# Editing a nanobody against a Thermotogota HD domain-containing protein

The site on this HD domain-containing protein from Thermotogota poses a mixed chemical problem. Its helices and loops set leucines, phenylalanines and tryptophans among several arginines, a lysine and two aspartates, so a binder must cover nonpolar surface while accommodating the charges beside it. The binder here is a 120-residue nanobody that meets the site with all three CDR loops.

Target sequence: MAYATLVKELRRLAKLNVTDERAAHIAGSEDYAYRLCAKHRLPFDPVLIGVLAHDLFRDWPVERLRSVAKRSGMDANPYLERAPILYHGIIAGLFLERWRGELRSRPEIVEAVTHHSTGYPFRSYIGKILFIADSLEETRDYPGVWELRQIADSDYEKGYIAVLEHKIAYFLEKKYLLLPETVAAWNAAVTGEVWKV

Starting nanobody: QVQLQESGGGLVQAGGSLRLSCAASGSIGEILFMGWYRQAPGKEREQVAGINSIGSTDYADSVKGRFTISRDNDTVYLQMNSLKPEDTAVYYCAARVLFLDGGFGIKEYWGQGTQVTVSS

Predicted complex (target, then binder):
């Protein structure tokens, strides 16, 4: 395992920050991501880092997330101020980028974690698999999840597009804020354009 | 840096109670975990109780139902009831702290320990 020490430390850190329910979600995401990577013959280890990191700070109160983001040097962002829970992915990405130097050469892992809630025009399978696993892992029971799993199991690229579409439709239905990066992700998916790493 | 100051140790008869306190002071950071550990003569240090950054608690089997950990801001408490001679040890407070400035660092800090002695 290329990241054995980092994986061990991320597992230990998760126990310090998450509820039992969140731990079950992370474990389910790991299992689903592993099976997807195996089925599509994709390297799992980079995805595993993202899986273990993506929700490290998800159970923090919103006020703490906002405070940490500000103290980390981030400027006010009107989109995040209206949806401050989204800071949890951004903080996890900053943590991976800054905490250990071994990920400096792997910006696609940091990108995957940073944008795992919203989608992104991911240039790598890593972000797409993490996005799918986060949305479709075994503890998820929302309407339509079974059908999305069938699509993703068959073709992870089509699964990514289907999950993204499902999230956008839900946000439109509920009249929730739709971030510019989510729109960019959709446009990239439907045009087939690839972002350079 | 973070400084941990324990208080509340002492001598108590079996069946009695003590309350330990540990106050964290010093640098700006996010406390991810605070816990109590103990070391009896000739034994390895063991975790007694811990409380994580979201308030979830964990206890060693030997103290469940008798000890209660709680946290108020940067101070952690250990309420020890129904004390037994086997609880005799030096009790250490520990904290794991995430530092944000200039880069994300995680550091572990320990108090100097407080003696708890439970007489028969």
């Amino acid at each position: 395992m290329a990241y054995a020490t980092l994986v061990k430390e991320l597992r230990r850190l998760a126990k310090l920050n998450v509820t039992d329910e969140r731990a079950a979600h992370i474990a389910g995401s790991e299992d689903y991501a592993y099976r997807l990577c195996a089925k599509h013959r994709l390297p799992f280890d980079p995805v595993l880092i993202g899986v273990l990191a993506h929700d490290l700070f998800r159970d923090w109160p919103v006020e703490r997330l906002r405070s940490v983001a500000k103290r980390s040097g981030m400027d006010a962002n009107p989109y995040l101020e209206r949806a401050p829970i989204l800071y949890h992915g951004i903080i996890a990405g900053l943590f991976l980028e800054r905490w250990r130097g071994e990920l400096r050469s792997r910006p696609e892992i940091v990108e995957a974690v940073t944008h795992h809630s919203t989608g992104y025009p991911f240039r790598s399978y890593i972000g797409k698999i993490l996005f799918i696993a986060d949305s479709l892992e075994e503890t998820r029971d929302y309407p339509g999840v079974w059908e999305l799993r069938q699509i993703a199991d068959s073709d992870y690229e089509k699964g990514y597009i289907a999950v993204l579409e499902h999230k956008i439709a839900y946000f439109l239905e509920k009249k929730y804020l739709l971030l510019p990066e989510t729109v960019a992700a959709w446009n990239a998916a439907v045009t087939g354009e690839v972002w350079k790493v | 840096q973070v400084q941990l100051q324990e208080s509340g140790g002492g001598l108590v008869q079996a069946g009695g109670s003590l309350r330990l306190s540990c106050a964290a002071s010093g640098s700006i950071g996010e406390i991810l975990f605070m816990g109590w550990y103990r070391q009896a003569p000739g034994k390895e240090r063991e975790q007694v109780a811990g409380i994580n950054s979201i308030g979830s608690t964990d206890y060693a089997d030997s103290v469940k139902g008798r000890f209660t950990i709680s946290r108020d801001n940067d101070t952690v408490y250990l309420q020890m009831n129904s004390l037994k001679p086997e609880d005799t040890a030096v009790y250490y407070c520990a904290a794991r702290v995430l530092f944000l400035d200039g880069g994300f660092g995680i550091k572990e800090y320990w108090g100097q320990g407080t003696q708890v002695t439970v007489s028969s």

All structures and effects come from computational prediction, and none has been confirmed by experiment. Residues are numbered sequentially along each chain, not by an antibody scheme. Every edit is in the binder, and each mutant is compared with the working design, the best one up to that point.

## N52W + S53D + R96Y

In CDR2, N52 hydrogen-bonds to the backbone of target K15 and rests on L16, while S53 bonds to target L16, N17, W60 and R64. R96 in CDR3 lies against target R12 and L16. With these edits, the predicted complex seems far more loosely bound. No reliable pose emerges. Added bulk and charge may disrupt the CDR2 hydrogen bonds, but no single edit can be blamed.

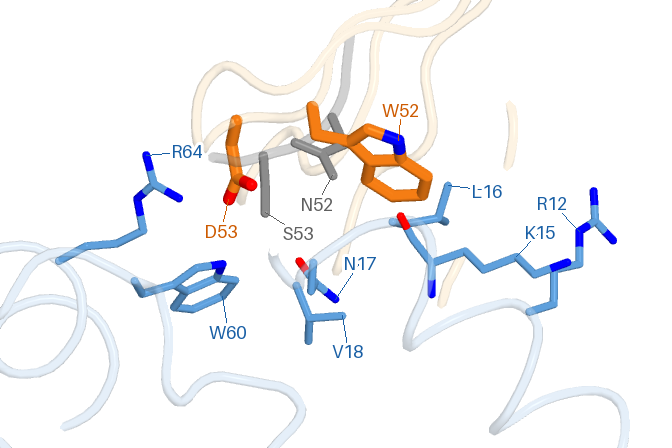
N52W and S53D, overlaid on the earlier pose near target K15, L16, N17, W60 and R64, with old side chains gray, new ones orange and target residues blue. The close-ups each come from a single predicted structure, whose polar contacts are dashed; only those that persist from model to model count as bonds in the text.

## F33Y

F33 in CDR1 rests against target L16. With F33Y, predicted affinity falls. The mutant cannot be placed with confidence, so it is unclear why the added hydroxyl is costly in this background.

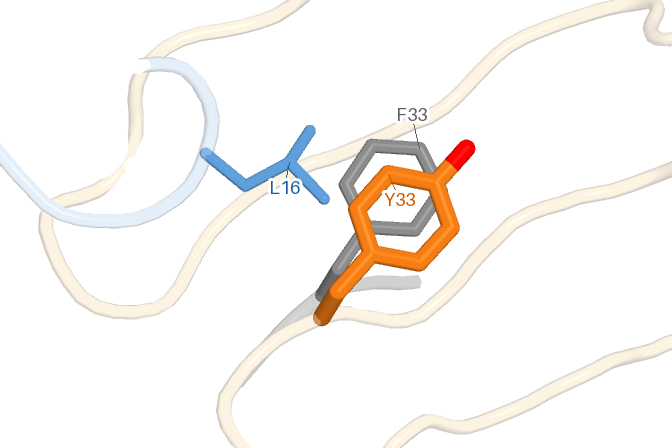
F33Y beside target L16.

## E30R + F33Y + S53P + I54V

E30 in CDR1 forms a salt bridge with target R71 and lies along W60, R64 and V68. F33 and S53 both meet target L16, and I54 covers target N17, V18, T19 and D59. The predicted result is a large setback, with no dependable pose. Arginine would face two target arginines, and proline lacks serine's hydroxyl and backbone NH, so either could contribute.

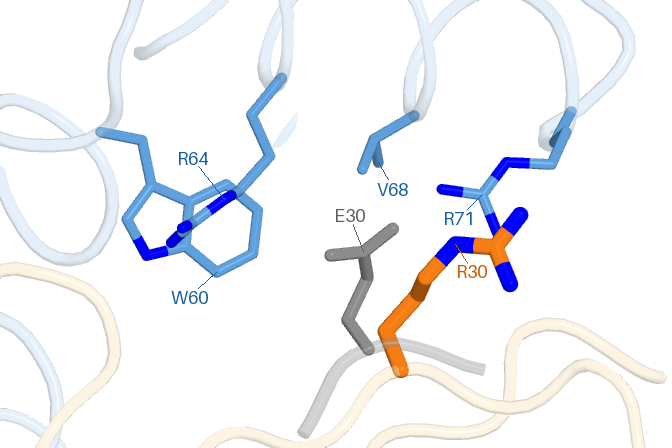
E30R, overlaid on the earlier pose near target W60, R64, V68 and R71.

## N52I

This edit replaces only the asparagine that bonds to the backbone of target K15 and touches L16. With N52I, the modelled complex seems more loosely bound, and its pose is uncertain. Isoleucine is similar in size but has no side-chain donor, which suggests that a polar group matters here.

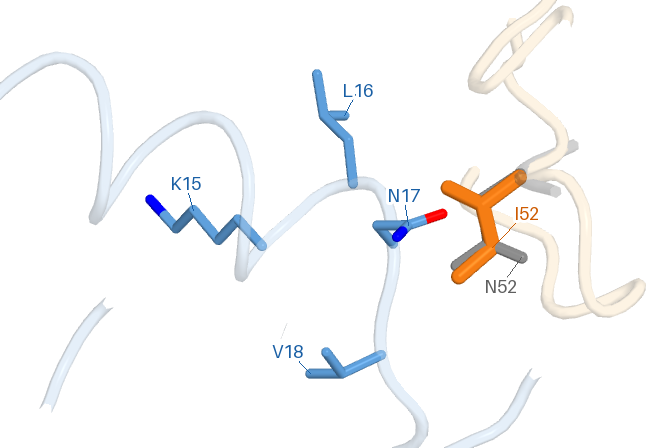
N52I near target K15, L16, N17 and V18.

## E30M + F33L + L98Q + L100N

E30 pairs with target R71, and F33 touches target L16. In CDR3, L98 sits against target F57 and F95, and L100 against target V68 and R71. With the four edits, predicted affinity falls sharply, and no convincing pose remains. Losing a salt bridge while making nonpolar contacts polar is a plausible cause, though the effects cannot be separated.

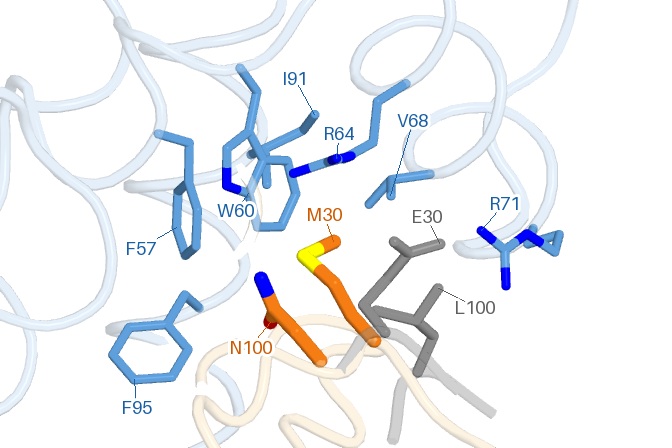
E30M and L100N, overlaid on the earlier pose near target W60, R64, V68 and R71.

## S56I + R96F + F99Y + L100S

Binder S56 and F99 have no steady target contact. R96 touches target L16 and sits close to the like charge of R12, while L100 leans on target V68 and R71. The predicted result is an improvement, and all four edits enter the working design.

F96 keeps the L16 contact without the positive charge. I56 and Y99 make no steady contact, S100 only grazes target V68, R71 and S72, and binder F104 now reaches target V68. Relief of repulsion from target R12 is a likely contributor, but no mutant isolates it.

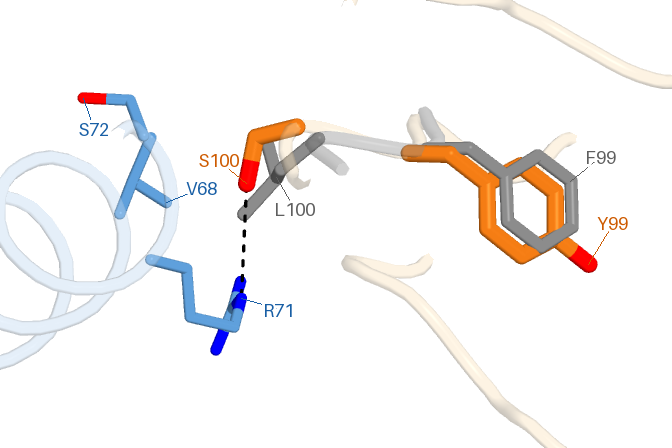
L100S and F99Y near target V68, R71 and S72.

## S53N + I54V + L98K + D101N

S53 holds its hydrogen-bond network, and I54 covers target N17 to T19, D59 and W60. L98 touches target F95, and D101 grazes target R71. With these edits, the modelled complex seems much more loosely bound and has no reliable pose. A lysine against an aromatic patch and a larger residue at position 53 are both suspects.

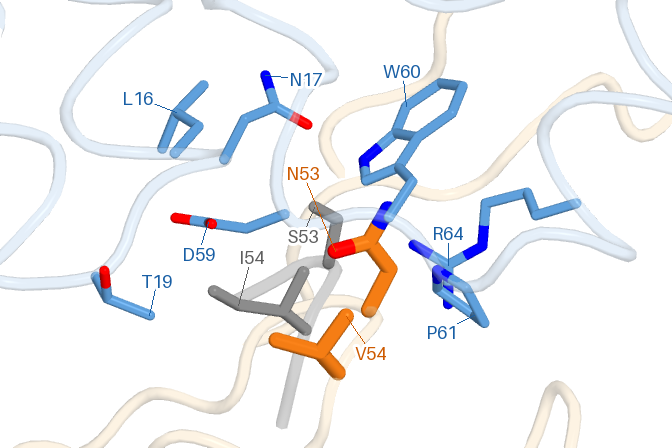
I54V and S53N, overlaid on the earlier pose near target L16, N17, T19, D59, W60 and R64.

## I56S + F104I + G105T

I56 has no steady contact, and G105 only brushes target W99. F104 is surrounded by target V68, S72, L94, F95, R98 and W99. With these edits, predicted affinity falls steeply.

I104 reaches only target S72, I91 and F95. S56 grazes target V18 and T19, and T105 makes no steady contact. CDR2 also rearranges, gaining bonds to target V18 and R64 but losing its hold on N17. Isoleucine probably fills the pocket less well than a flat ring, although the other edits may share the cost.

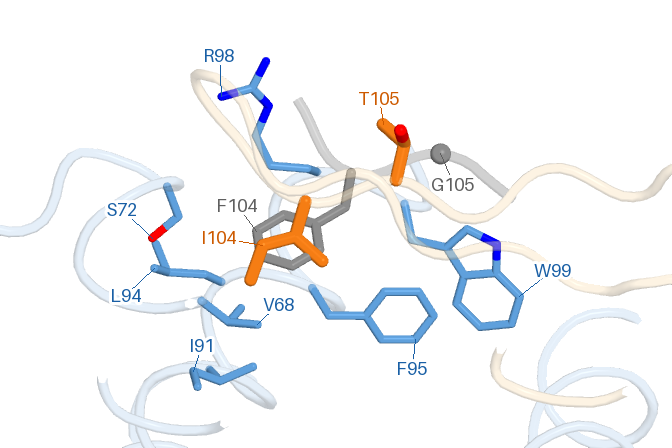
F104I and G105T near target V68, S72, I91, L94, F95, R98 and W99.

## N52I + F96W + S100R

N52 and F96 both touch target L16, and S100 lies loosely near target V68, R71 and S72. The predicted result is a large setback, and the pose is unresolved. N52I is already unfavorable alone. A larger ring at 96 and a positive charge near target R71 may add to the loss.

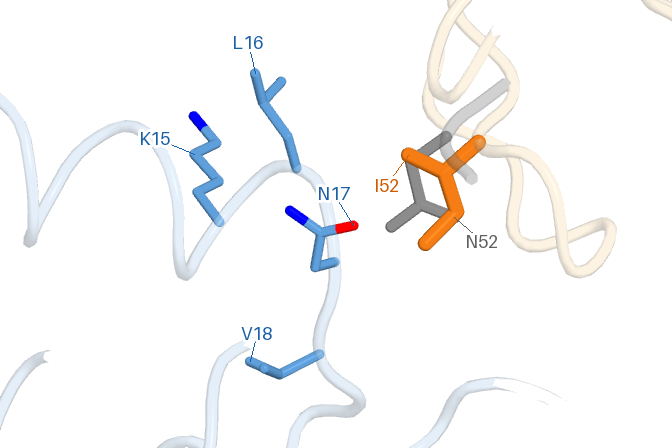
N52I, overlaid on the earlier pose near target K15, L16, N17 and V18.

## I54V

I54 lies across target N17, V18, T19, D59 and W60. With I54V alone, the modelled complex seems more tightly bound, and the edit is kept.

Valine retains all these contacts except W60, and binder N52 gains a hydrogen bond to the backbone of target V18. Removing one carbon may let CDR2 settle better against the target loop. The two earlier mutants containing I54V therefore probably suffer from their other edits.

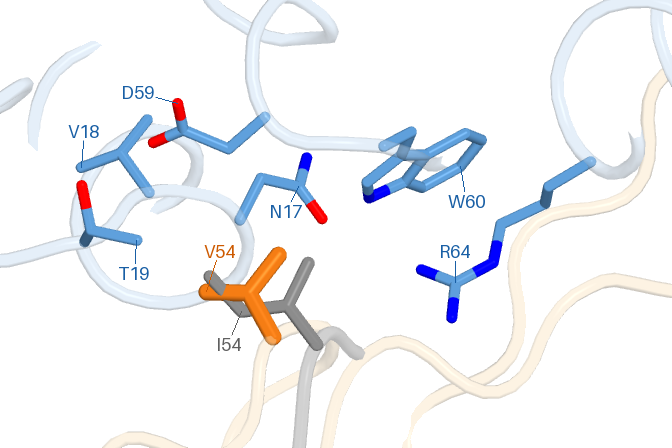
I54V near target N17, V18, T19, D59, W60 and R64.

## K107Y

K107 in CDR3 has no steady contact with the target. With K107Y, predicted affinity falls. Tyrosine makes no steady contact either, and binder E30 loses touch with target W60. The effect may be indirect, and the contacts do not explain it.

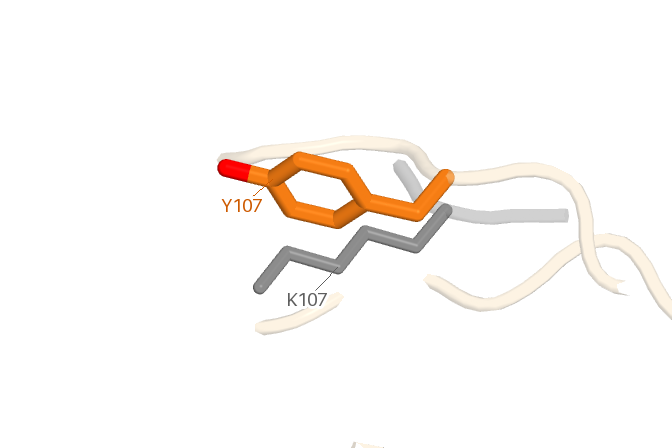
K107Y, with no target residue close enough to draw.

## L98Q

Binder L98 sits against target F57 and F95. The predicted result of L98Q is a large setback, leaving no trustworthy pose. An amide against two phenyl rings would probably give up water without finding hydrogen-bond partners. This single edit also supports suspicion of the earlier glutamine and lysine at this position.

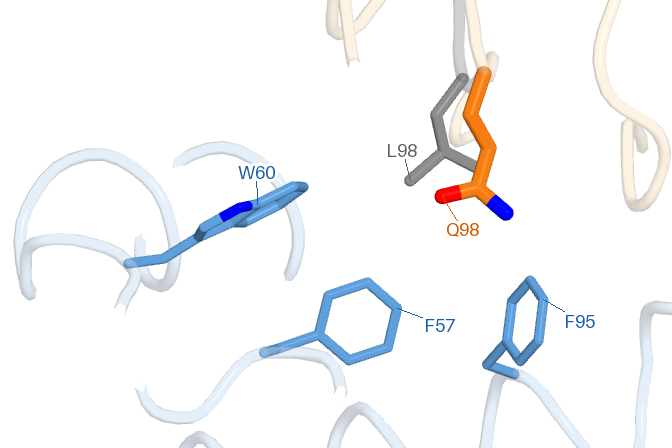
L98Q, overlaid on the earlier pose near target F57, W60 and F95.

## G102K

G102 in CDR3 makes only glancing contact with target R71. With G102K, the modelled complex seems more loosely bound. The lysine just brushes target R98. It may be repelled by the nearby arginines, or the loop may need glycine's flexibility.

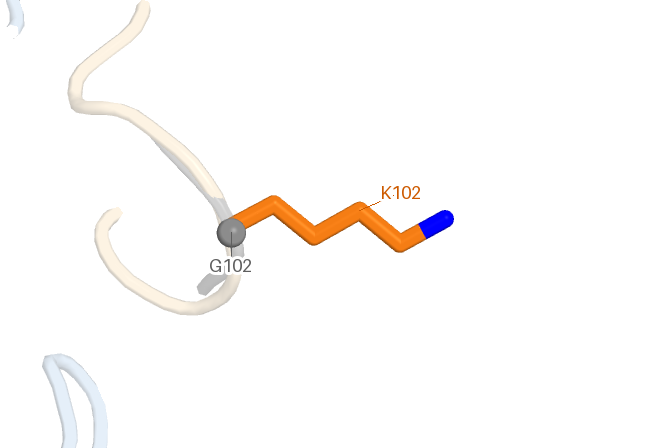
G102K, with no target residue close enough to draw.

## I28W

I28 in CDR1 lies at the edge of the interface, grazing target R71. With I28W, predicted affinity falls. Tryptophan grazes the same arginine and gains nothing else, so the contacts leave the loss unexplained.

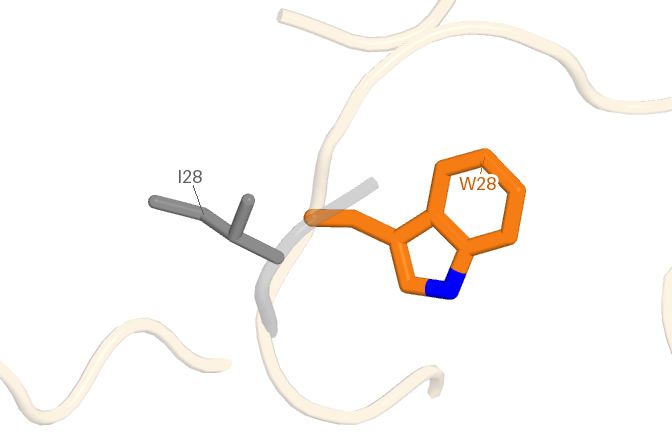
I28W, with no target residue close enough to draw.

## G105R

G105 in CDR3 lightly touches target W99. The predicted result of G105R is an improvement, and the edit joins the working design. The arginine has no steady target contact, so no direct interaction accounts for the gain. An effect on the loop between binder F104 and I106 is possible.

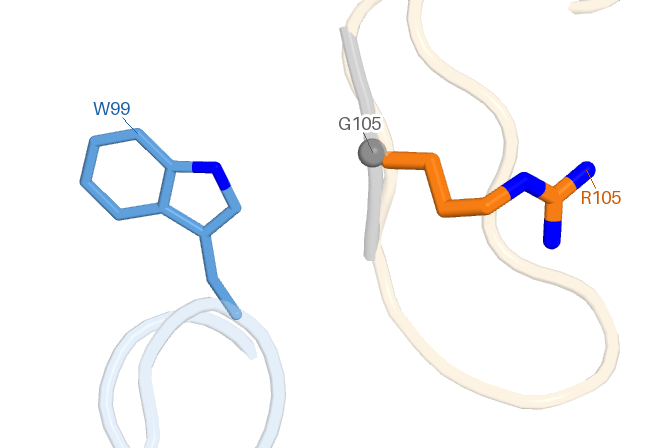
G105R near target W99.

## I106D

I106 nestles against target L13, F95 and W99. With I106D, the modelled complex seems more loosely bound.

Aspartate hydrogen-bonds to target W99 but gives up the nonpolar contacts. Binder F96 and L98 pick up some packing, while F104 loses target S72. One hydrogen bond apparently does not repay placing a charge on this hydrophobic patch.

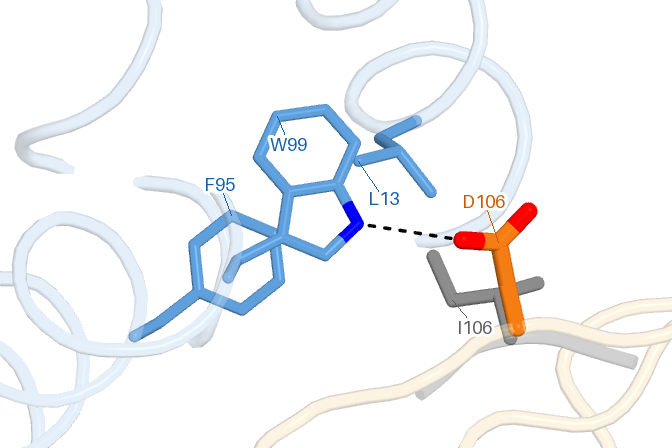
I106D near target L13, F95 and W99.

## S53E + V54Y + L98F

S53 bonds to target L16, N17, W60 and R64, V54 covers target N17 to T19 and D59, and L98 touches target F95. With these edits, predicted affinity falls sharply.

Each new residue nonetheless finds partners. E53 forms a salt bridge with target R64, Y54 adds a bond to the backbone of target D59, and F98 reaches target F57, W60 and F95. However, the serine's network is gone, binder E30 and L32 both lose target W60, and L32 also loses L16. The larger side chains may displace CDR1, at a cost the new contacts cannot cover.

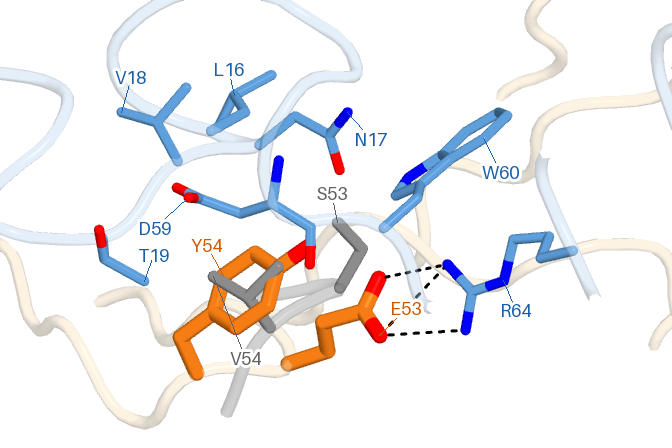
V54Y and S53E near target L16, N17, V18, T19, D59, W60 and R64.

## F33Y + L98M + E108D

F33 touches target L16, L98 touches target F95, and E108 in CDR3 has no steady contact. The predicted result is an improvement, and all three edits are kept.

Y33 stays on target L16, and M98 spreads across target F57, W60, V68 and F95. D108 forms a salt bridge with target R12, and binder S53 gains packing against target W60. Flexible, nonpolar methionine and the new charge pair are plausible sources of the gain, though neither is tested alone. F33Y is unfavorable by itself in the starting design, so it may be tolerated here without helping.

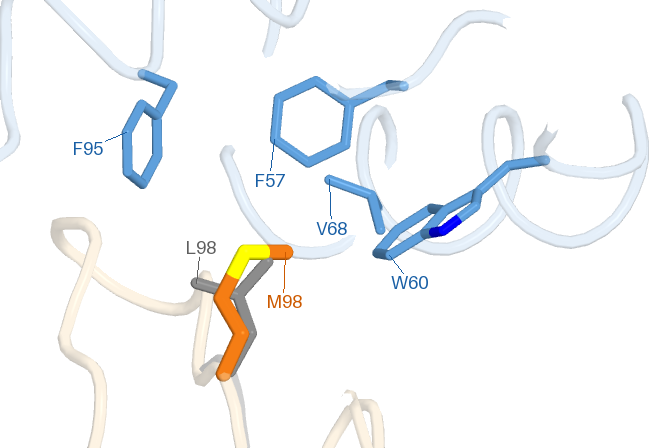
L98M near target F57, W60, V68 and F95.

## The resulting design

The best design overall carries F33Y + I54V + S56I + R96F + L98M + F99Y + L100S + G105R + E108D. It is predicted to bind far better than the starting nanobody, and its interface is modelled with confidence.

Final nanobody: QVQLQESGGGLVQAGGSLRLSCAASGSIGEILYMGWYRQAPGKEREQVAGINSVGITDYADSVKGRFTISRDNDTVYLQMNSLKPEDTAVYYCAAFVMYSDGGFRIKDYWGQGTQVTVSS

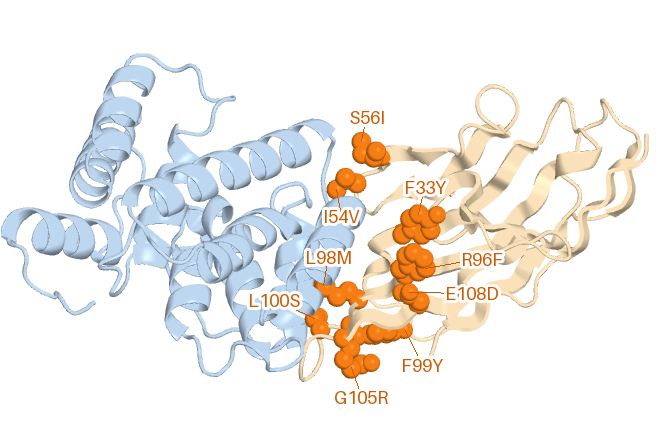
The whole final complex, with the target pale blue, the binder pale orange and side chains that differ from the start shown as orange spheres.

## What the target wants from a binder

The predictions favor nonpolar CDR3 side chains on the target's hydrophobic surface. Binder position 98 suits methionine or leucine against target F57 and F95. Position 104 appears to suit phenylalanine between target V68, L94, F95, R98 and W99, and position 106 suits isoleucine on target L13, F95 and W99. Around target L16 they accept aromatic rings at binder 33 and 96.

In CDR2 they favor compact residues: N52 and S53 for hydrogen bonds to the target stretch from K15 to V18, with valine at 54. Around the rim, the best model pairs acids with target bases, placing binder E30 with R64 and R71, D58 with K15, and D108 with R12. None of these salt bridges is tested in isolation.

The predictions disfavor glutamine at binder 98, aspartate at 106 and isoleucine at 52. Every replacement of S53 also fares badly, though always alongside other edits. Positive charge facing the target's arginines appears unhelpful, as do large rings at the peripheral binder positions 28 and 107, and added contacts are not expected to pay when they displace existing ones.